# Side chains at the interface of a minibinder and a polyketide cyclase

Target, a polyketide cyclase from Alphaproteobacteria (possibly one domain of it): MARVAKEIDVGASPKRVWDSLVQFEGYGAWTQAARIRGELKPGGKMDYGILLRRGRISPFYFNLPGNVVALEPLGLISWEAGLRRVLLMEFAIHISPRLDGARVLQSVEVSGPMARVIGRHLGRLFGAHFDCISGDLQERFGGGSQFNGRRRGKPLRVSQP

Starting binder, 63 residues: DEEEKRKFVKGILKAAKKALKIAREVRRRGPMSKEAKERLYRIIAFLKFLKELAKKVLKESNQ

This is the structural model for those sequences.
């Protein structure tokens, strides 16, 4: 089992961050890193598209179909993708309030037989993905990382197997 | 051992390619329920992800 996580602070309320994250059709206004289609409810079908390559004509998205697992408004959306006996990826985005904004934690836990062999590569893939999303959120909302950046804005180390 | 991991990933790539061929053939066999079509779509999408990930792993291990 391997886990990859990235935590940032942004200069917007948990509600504003939540609204951007769950308005799936609106992602193009603030990020190229992900495209999501699906039903925002527990058990709902979810197609999570991850940018593979920035195209000169159009971006290439790798579709990772899954299902919503948990939904706690303003605080948590989680979903899973893959096959339990091969490679299971359990994604979560946690939002918590901060004094002048919100803290956003993106994570994925990877399990199954393939995780032991390819966990390092998955860590790099999802870590880079989370970095892109995090940067796009900070560009949209202003970065809490502006606060004494070394102490507050220091990102979590990417968990490696 | 890195060479053993490389051989394992090559096996996964080969299996994913074979599974994709089978899945596409099943799709061609004629009428399927809406639920069966959706399940097959999701299996094919996951197999494509697995294939591309295996390719990426092998490319990086050659450097």
């Amino acid at each position: 089992m391997a886990r990859v996580a990235k935590e940032i602070d942004v200069g917007a309320s948990p509600k504003r961050v939540w609204d951007s994250l769950v308005q799936f059709e609106g992602y193009g206004a603030w990020t190229q890193a992900a495209r999501i289609r699906g039903e925002l409810k527990p058990g709902g079908k979810m197609d999570y598209g991850i940018l593979l390559r920035r195209g000169r004509i159009s971006p290439f998205y790798f579709n990772l179909p899954g299902n919503v697992v948990a939904l706690e408004p303003l605080g948590l959306i989680s979903w899973e993708a893959g096959l339990r006996r091969v490679l299971l990826m359990e994604f979560a985005i946690h939002i918590s309030p901060r004094l002048d904004g919100a803290r956003v934690l993106q994570s994925v836990e990877v399990s199954g037989p393939m995780a032991r062999v390819i966990g390092r590569h998955l860590g790099r893939l999802f870590g880079a993905h989370f970095d892109c999303i995090s940067g796009d959120l900070q560009e949209r909302f202003g970065g809490g990382s502006q606060f004494n950046g070394r102490r507050r804005g220091k990102p979590l180390r990417v968990s490696q197997p | 051992d890195e060479e053993e991991k490389r051989k394992f990933v090559k096996g996964i790539l080969k299996a994913a390619k074979k599974a994709l061929k089978i899945a596409r053939e099943v799709r061609r066999r004629g009428p399927m329920s809406k639920e069966a079509k959706e399940r097959l779509y999701r299996i094919i999408a996951f197999l494509k992800f697995l294939k591309e990930l295996a390719k990426k792993v092998l490319k990086e291990s050659n450097q």

The target's site combined a largely hydrophobic helical stretch, from Met114 to Phe126, with strand residues Lys45 to Asp47 and Phe62 to Asn67, and a loop carrying Gly82, Leu83 and Leu87. The binder's second helix lay across all three regions, while its first helix reached the target around Met114 and Val117.

Nothing was assayed, so every structure and every effect on binding here is a model's prediction. Each candidate was made from the best design so far, called the reference, and compared with it.

## The second helix along the site

The first candidate was A45P+L50M+E60A. In the starting binder, Ala45 rested on the target's Pro65, Leu50 touched Met114, and Glu60 made a hydrogen bond to His121 and a salt bridge to Arg124. The predicted effect was negative, and the model could not place the binder reliably. Proline lacks the backbone NH that a helix needs, making it a plausible culprit, though the other substitutions could have contributed.

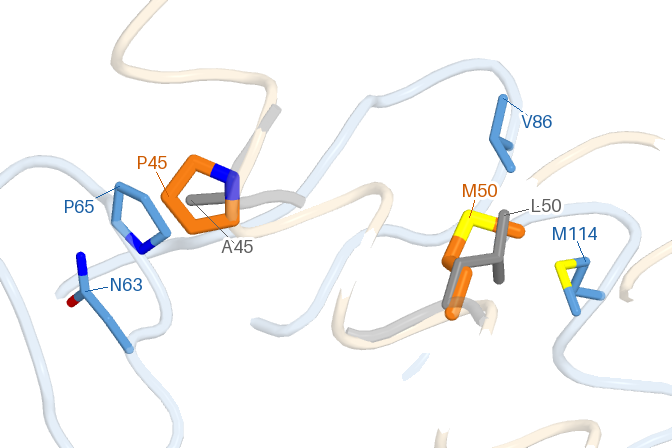
L50M and A45P overlaid on the earlier pose near target Asn63, Pro65, Val86 and Met114, with old side chains gray, new ones orange and target residues blue. The close-ups each come from a single predicted structure, whose polar contacts are dashed; the description keeps to bonds found in a majority of the models.

F46L+E52D shortened two binder side chains: Phe46, which lay against the target's Gly82, Leu83, Val86 and Leu87, and Glu52, which touched Phe62. The pair was predicted to be tolerated, without gain, so the reference stayed. Leu46 contacted Pro65, Gly82 and Leu83, Asp52 still met Phe62, and the binder's Arg42 gained a salt bridge to Asp47. Leucine probably preserved enough hydrophobic surface to stand in for the ring.

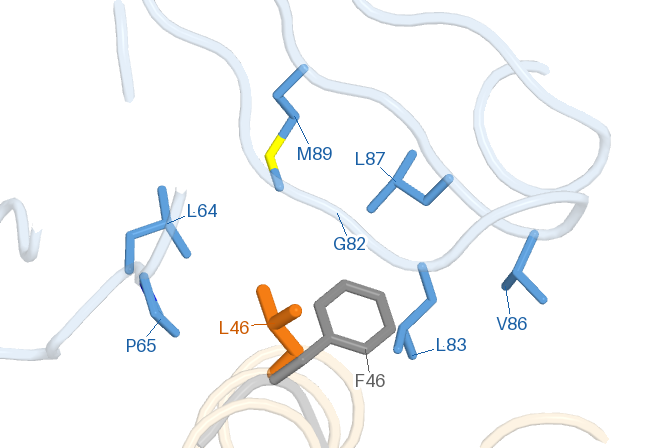
F46L beside target Pro65, Gly82, Leu83, Val86 and Leu87.

R42L+L50V+E60D involved the binder's Arg42, which lay over the target's Pro65 and Gly66 and hydrogen-bonded to Asn67 and the Gly66 backbone. Leu50 had covered Met114, and Glu60 had paired with His121 and Arg124. This candidate was predicted to bind worse and had no dependable docking geometry. Leucine cannot make arginine's hydrogen bonds, and valine is short and poorly suited to helices, but the cause could not be assigned.

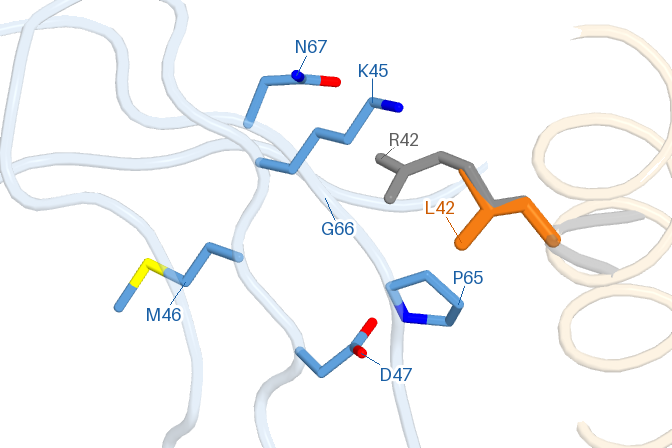
R42L overlaid on the earlier pose near target Asp47, Pro65, Gly66 and Asn67.

E52W changed only the binder glutamate that leaned on the target's Phe62. The predicted effect was strongly positive, and this candidate became the reference. Trp52 kept the Phe62 contact and also reached the target's Leu52 and Leu125, while binder Arg42 shifted from Gly66 toward Lys45 and a salt bridge with Asp47. The likely explanation was that a broad indole ring covered a hydrophobic patch that a carboxylate had suited poorly.

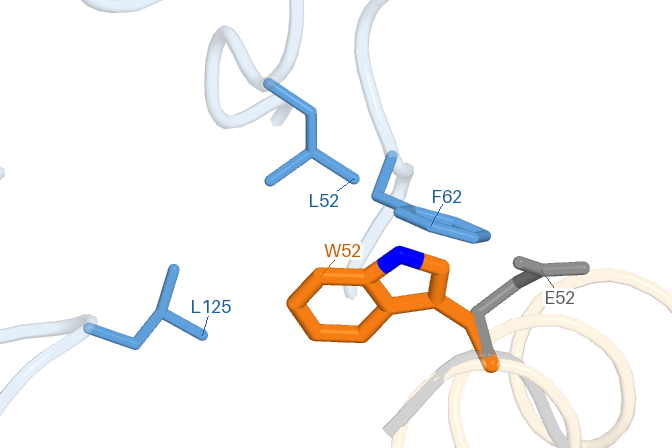
E52W with the target's Leu52, Phe62 and Leu125.

## The hydrophobic face of both helices

V9T+F46Y added a hydroxyl at each of two binder positions. Val9 had touched the target's Val117, and Phe46 had sat against Gly82 and Leu83. By the model, the result was less likely to bind, and it was dropped. Thr9 only grazed Val117. Tyr46 spread onto Leu64, Pro65, Ala81 and Met89 and hydrogen-bonded to the backbone of Pro65 and Gly82, while binder Arg42 traded its Asp47 salt bridge for a hydrogen bond to Asn67. Burying a hydroxyl may have cost more than the new bonds repaid, or the loss may have come from position 9.

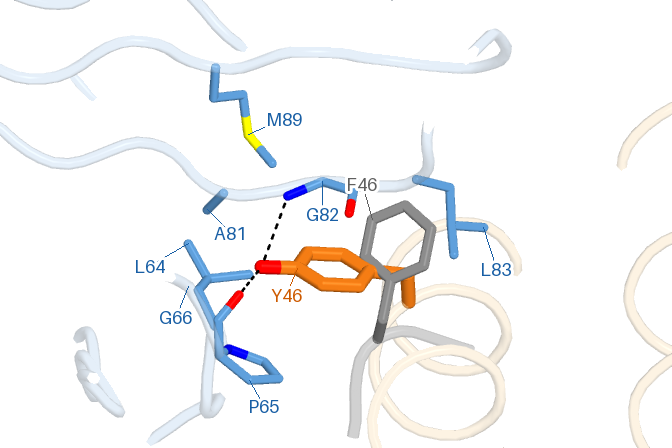
F46Y among target Leu64, Pro65, Ala81, Gly82, Leu83 and Met89.

I12L swapped isomers where the binder's first helix met the target's Met114. Predicted binding hardly moved, and Ile12 was retained. Leucine made the same contact, suggesting that hydrophobic bulk mattered more here than branching.

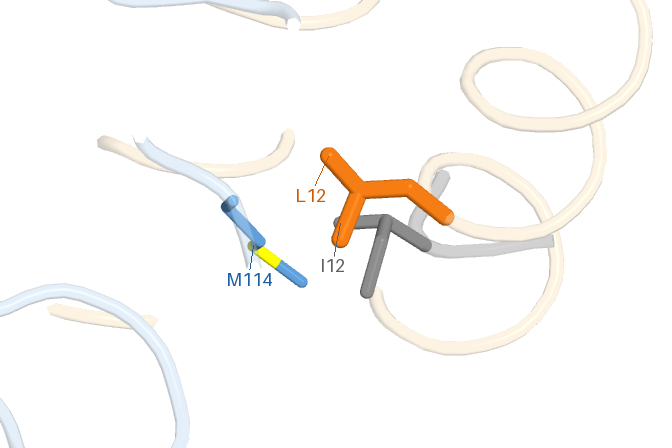
I12L next to target Met114.

K5W+L53D replaced the binder's Lys5, which touched the target's Val117, and Leu53, which nestled against Ile118 and Leu122. The candidate was predicted to bind about as well as the reference and was not adopted. However, it docked differently: Trp5 contacted Ser159 and Asp53 contacted Val158, near the target's C-terminus, each with a hydrogen bond to the backbone. The tie therefore did not show that the original hydrophobic site would accept an aspartate.

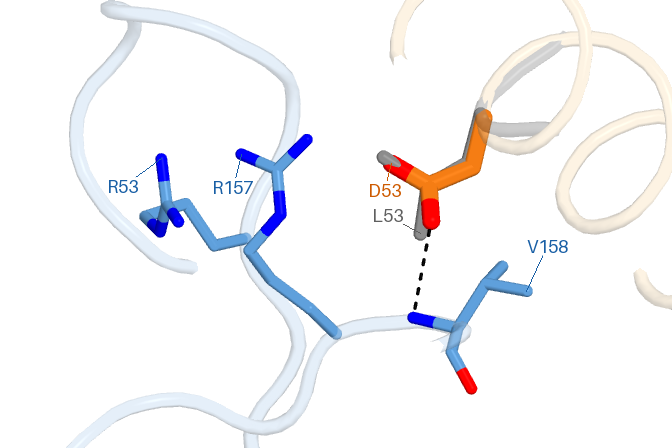
L53D near target Arg53, Arg157 and Val158, with the old binder overlaid on the new pose.

E60D trimmed the binder acid that engaged the target's His121 and Arg124. On its own, this substitution had a neutral predicted effect and left the reference in place. Asp60 kept both the hydrogen bond and the salt bridge, so the shorter acid evidently still reached. That made it an unlikely sole cause of the loss with R42L+L50V+E60D.

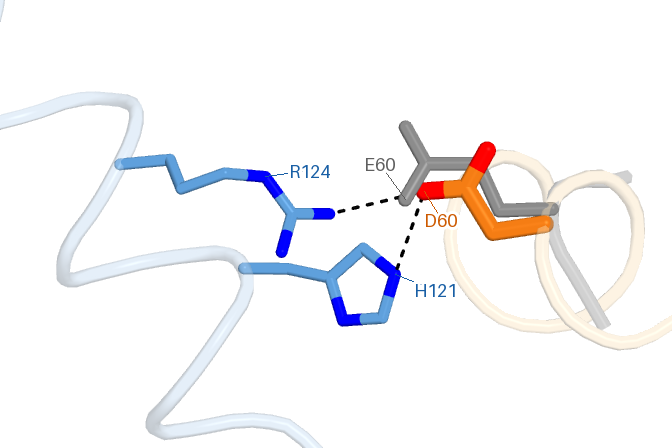
E60D facing target His121 and Arg124.

L50F enlarged the binder residue that sat on the target's Met114. The candidate was expected to be a weaker binder and was set aside. Phe50 contacted Val86 and Leu87 instead of Met114, and binder Arg42 lost its salt bridge to Asp47, though it gained a hydrogen bond to Asn67. The ring may have been unable to fit where leucine did. Methionine and valine had also appeared here in unfavorable candidates, although never alone.

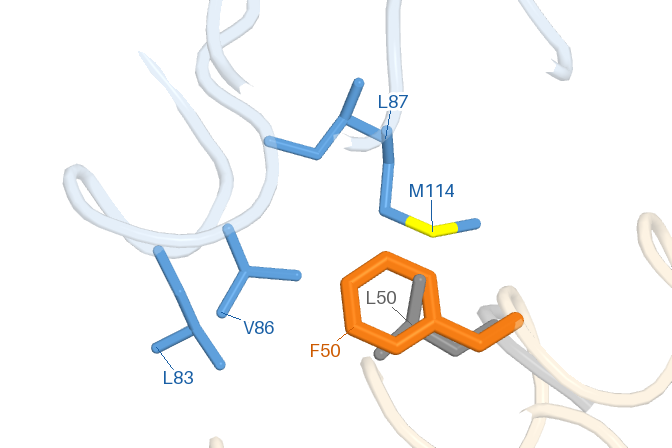
L50F with target Leu83, Val86, Leu87 and Met114.

## The rim of the interface

E38M removed a binder charge that lay against the target's Lys45. The model predicted no real change in binding, and Glu38 stayed. Met38 made only marginal contact with Lys45, which suggested that this edge position contributed little.

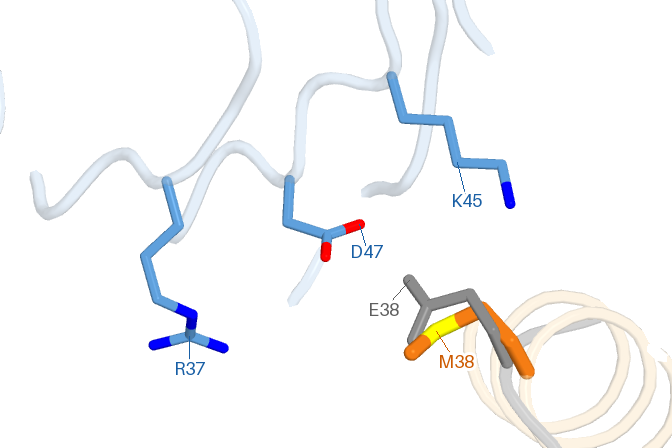
E38M near target Arg37, Lys45 and Asp47.

K5E+V57I reversed the charge of the binder's Lys5, which touched the target's Val117, and enlarged Val57, which met Ile118 and His121. The combination was predicted to be advantageous and became the reference. Glu5 formed a salt bridge with Arg120 and a hydrogen bond to His121, while binder Glu60 lost its own bond to that histidine. Ile57 kept valine's partners. Lys5 had been close to Arg120 in the starting design, so turning repulsion into attraction was a plausible reason, though isoleucine's extra bulk may also have helped.

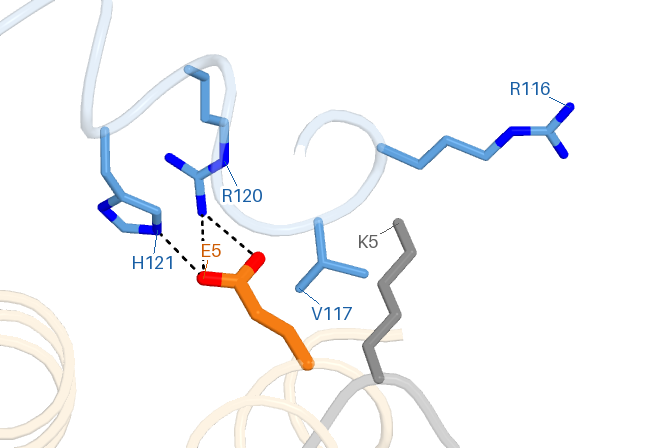
K5E beside target Arg116, Val117, Arg120 and His121.

In F8K+I43L+K59R, only the binder's Phe8 had a steady target partner beforehand, Val117. This candidate was predicted to bind better, and all three substitutions were carried forward. Lys8 still lay on Val117, Leu43 just brushed Leu83, and Arg59 made no lasting contact. Binder Ile12 gained Val117, while a few contacts were lost, including that of binder Phe49 with Met89. These shifts did not clearly explain the improvement, and no single substitution could be credited.

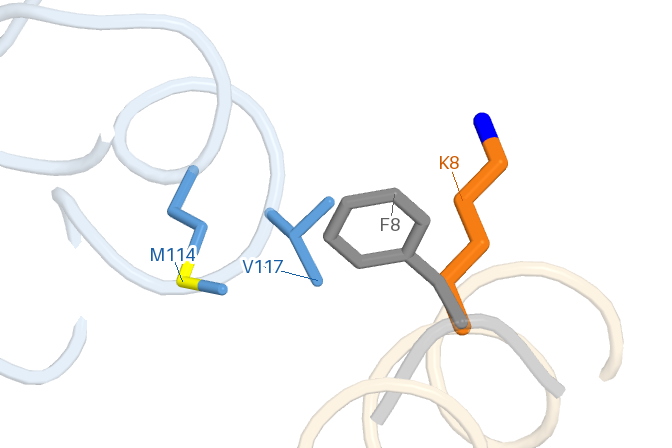
F8K with target Met114 and Val117.

E38D shortened the binder glutamate that by now formed a salt bridge with the target's Lys45. The substitution was predicted to be tolerated but no better, and was not kept. Asp38 preserved the bridge, probably because the flexible lysine could meet either acid.

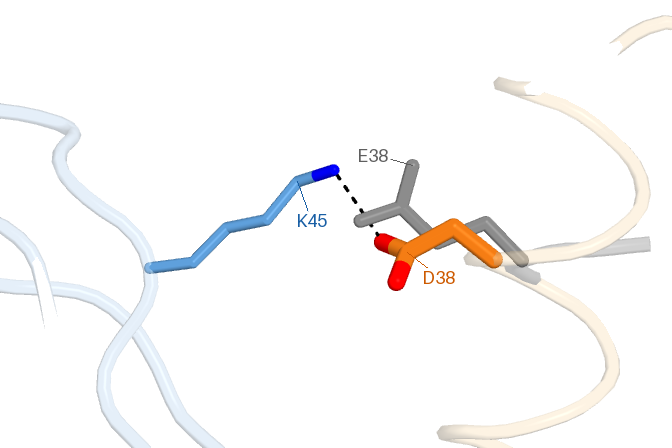
E38D opposite target Lys45.

A36G+E38D+N62E combined that same shortening opposite the target's Lys45 with changes to the binder's Ala36 and Asn62, neither of which regularly touched the target. Predicted binding stayed level, as did the choice of reference. Asp38 held the salt bridge, and Gly36 and Glu62 remained out of contact, which probably explained their lack of influence.

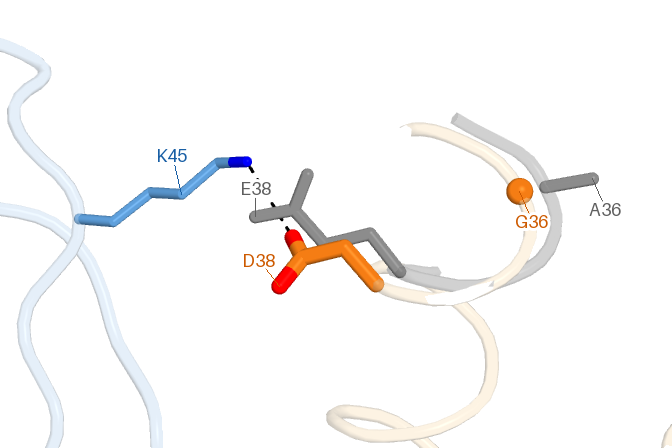
E38D and A36G, shown with target Lys45.

## The strand side, from Lys45 to Asn67

K14R+E38D+K48E altered the binder's Lys14, which had no steady partner, Glu38, paired with the target's Lys45, and Lys48, which skimmed Phe62. By the model, it was about as likely to bind as the reference, which stood. Arg14 stayed clear of the target, Asp38 kept the bridge, and Glu48 settled against Phe62. The sign of the charge at position 48 seemed unimportant beside that uncharged ring.

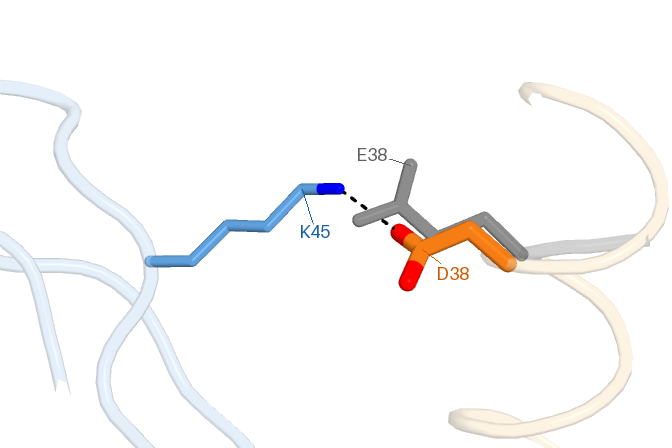
E38D alongside target Lys45.

E38D+K48Y+W52Y again changed the binder's Glu38, opposite the target's Lys45, and Lys48, at the edge of Phe62. It also replaced Trp52, which covered the target's Leu52, Phe62 and Leu125. The predicted effect was neutral, so tryptophan stayed. Asp38 retained its bridge and Tyr48 scarcely reached Phe62. Tyr52 contacted Phe62 and the target's Leu52, hydrogen-bonding to the latter's backbone, but both it and binder Phe49 lost Leu125. A smaller aromatic ring apparently sufficed, perhaps helped by the new hydrogen bond.

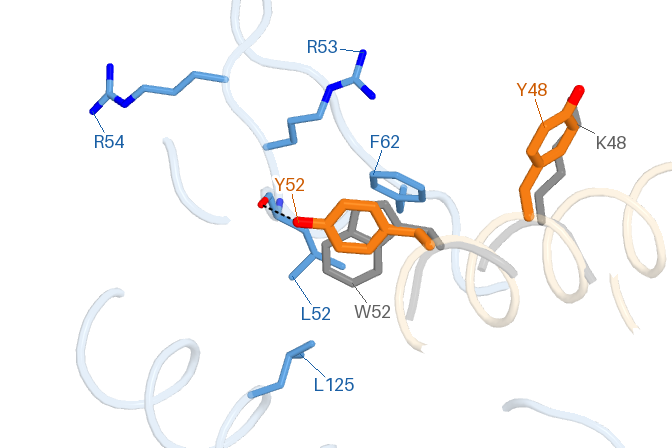
W52Y and K48Y near the target's Leu52, Phe62 and Leu125.

E38D+R42N shortened the binder's Glu38, bridged to the target's Lys45, and Arg42, which touched Lys45 and Pro65, paired with Asp47, and hydrogen-bonded to Asn67 and the Gly66 backbone. The candidate was expected to be neither stronger nor weaker, and was not taken up. Asp38 hardly met Lys45 and Asn42 kept only Pro65, but binder Tyr41 gained Pro65 and a hydrogen bond to Asn63, and Phe46 reached Val86. Either these gains compensated, or arginine's polar network was worth less than it looked.

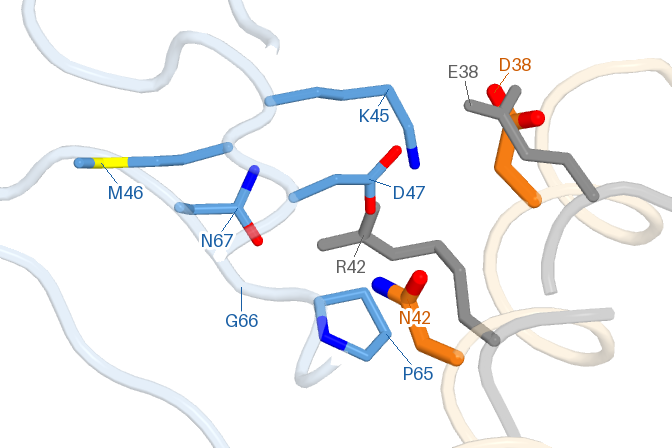
R42N and E38D with target Lys45, Asp47, Pro65, Gly66 and Asn67.

A45N+K48E changed the binder's Ala45, on the target's Pro65, and Lys48, lightly touching Phe62. Both together were predicted to be tolerated, with no advantage over the reference. Asn45 still rested on Pro65 and Glu48 lay against Phe62. Position 45 thus seemed to have room for more than alanine, consistent with the earlier proline having been a backbone problem.

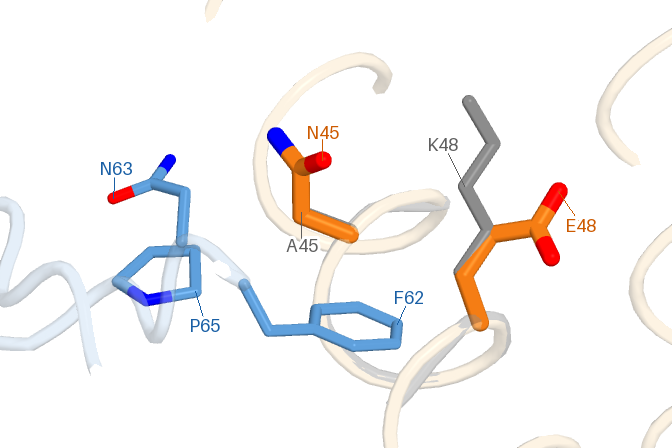
A45N and K48E beside target Phe62, Asn63 and Pro65.

## The interface as a whole

The best design carried K5E+F8K+I43L+E52W+V57I+K59R. It was predicted to bind far better than the start, with a confidently modelled interface.

Its sequence: DEEEERKKVKGILKAAKKALKIAREVRRRGPMSKEAKERLYRLIAFLKFLKWLAKKILRESNQ

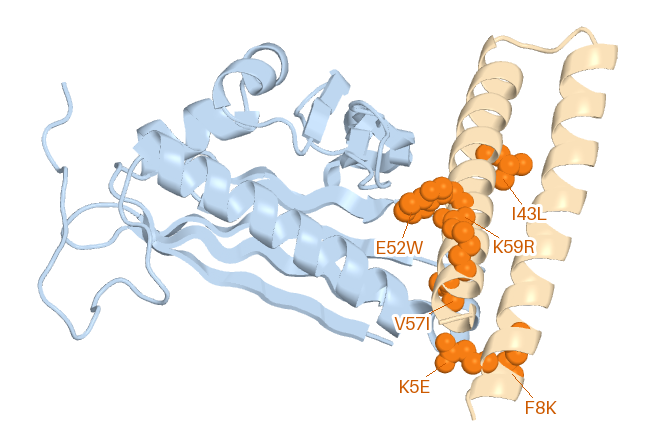
The final complex, with the target pale blue, the binder pale orange and side chains that differ from the start as orange spheres.

The predictions favored a hydrophobic stripe along the binder's second helix. The clearest gain came from an aromatic at position 52, over the target's Leu52, Phe62 and Leu125, with tyrosine a workable alternative to tryptophan in one combination. Binder Phe49 covered Leu64, Leu122 and Leu125, Leu53 covered Ile118 and Leu122, and Ile57 met Ile118 and His121. Leucine was preferred at position 50 and either leucine or isoleucine at 12, both against Met114. Position 46 took phenylalanine or leucine against the Gly82 loop.

At the rim, the predictions favored an acid at binder position 5, facing the target's Arg120, although it was only tested together with Ile57. Binder positions 38, 42 and 48 were more forgiving. The clearest thing to avoid was phenylalanine at 50. Proline at 45, tyrosine at 46, threonine at 9 and leucine at 42 were also suspect, as were methionine and valine at 50, but each appeared only in combination. Aspartate at 53 deserved caution too, since its candidate docked in a different pose.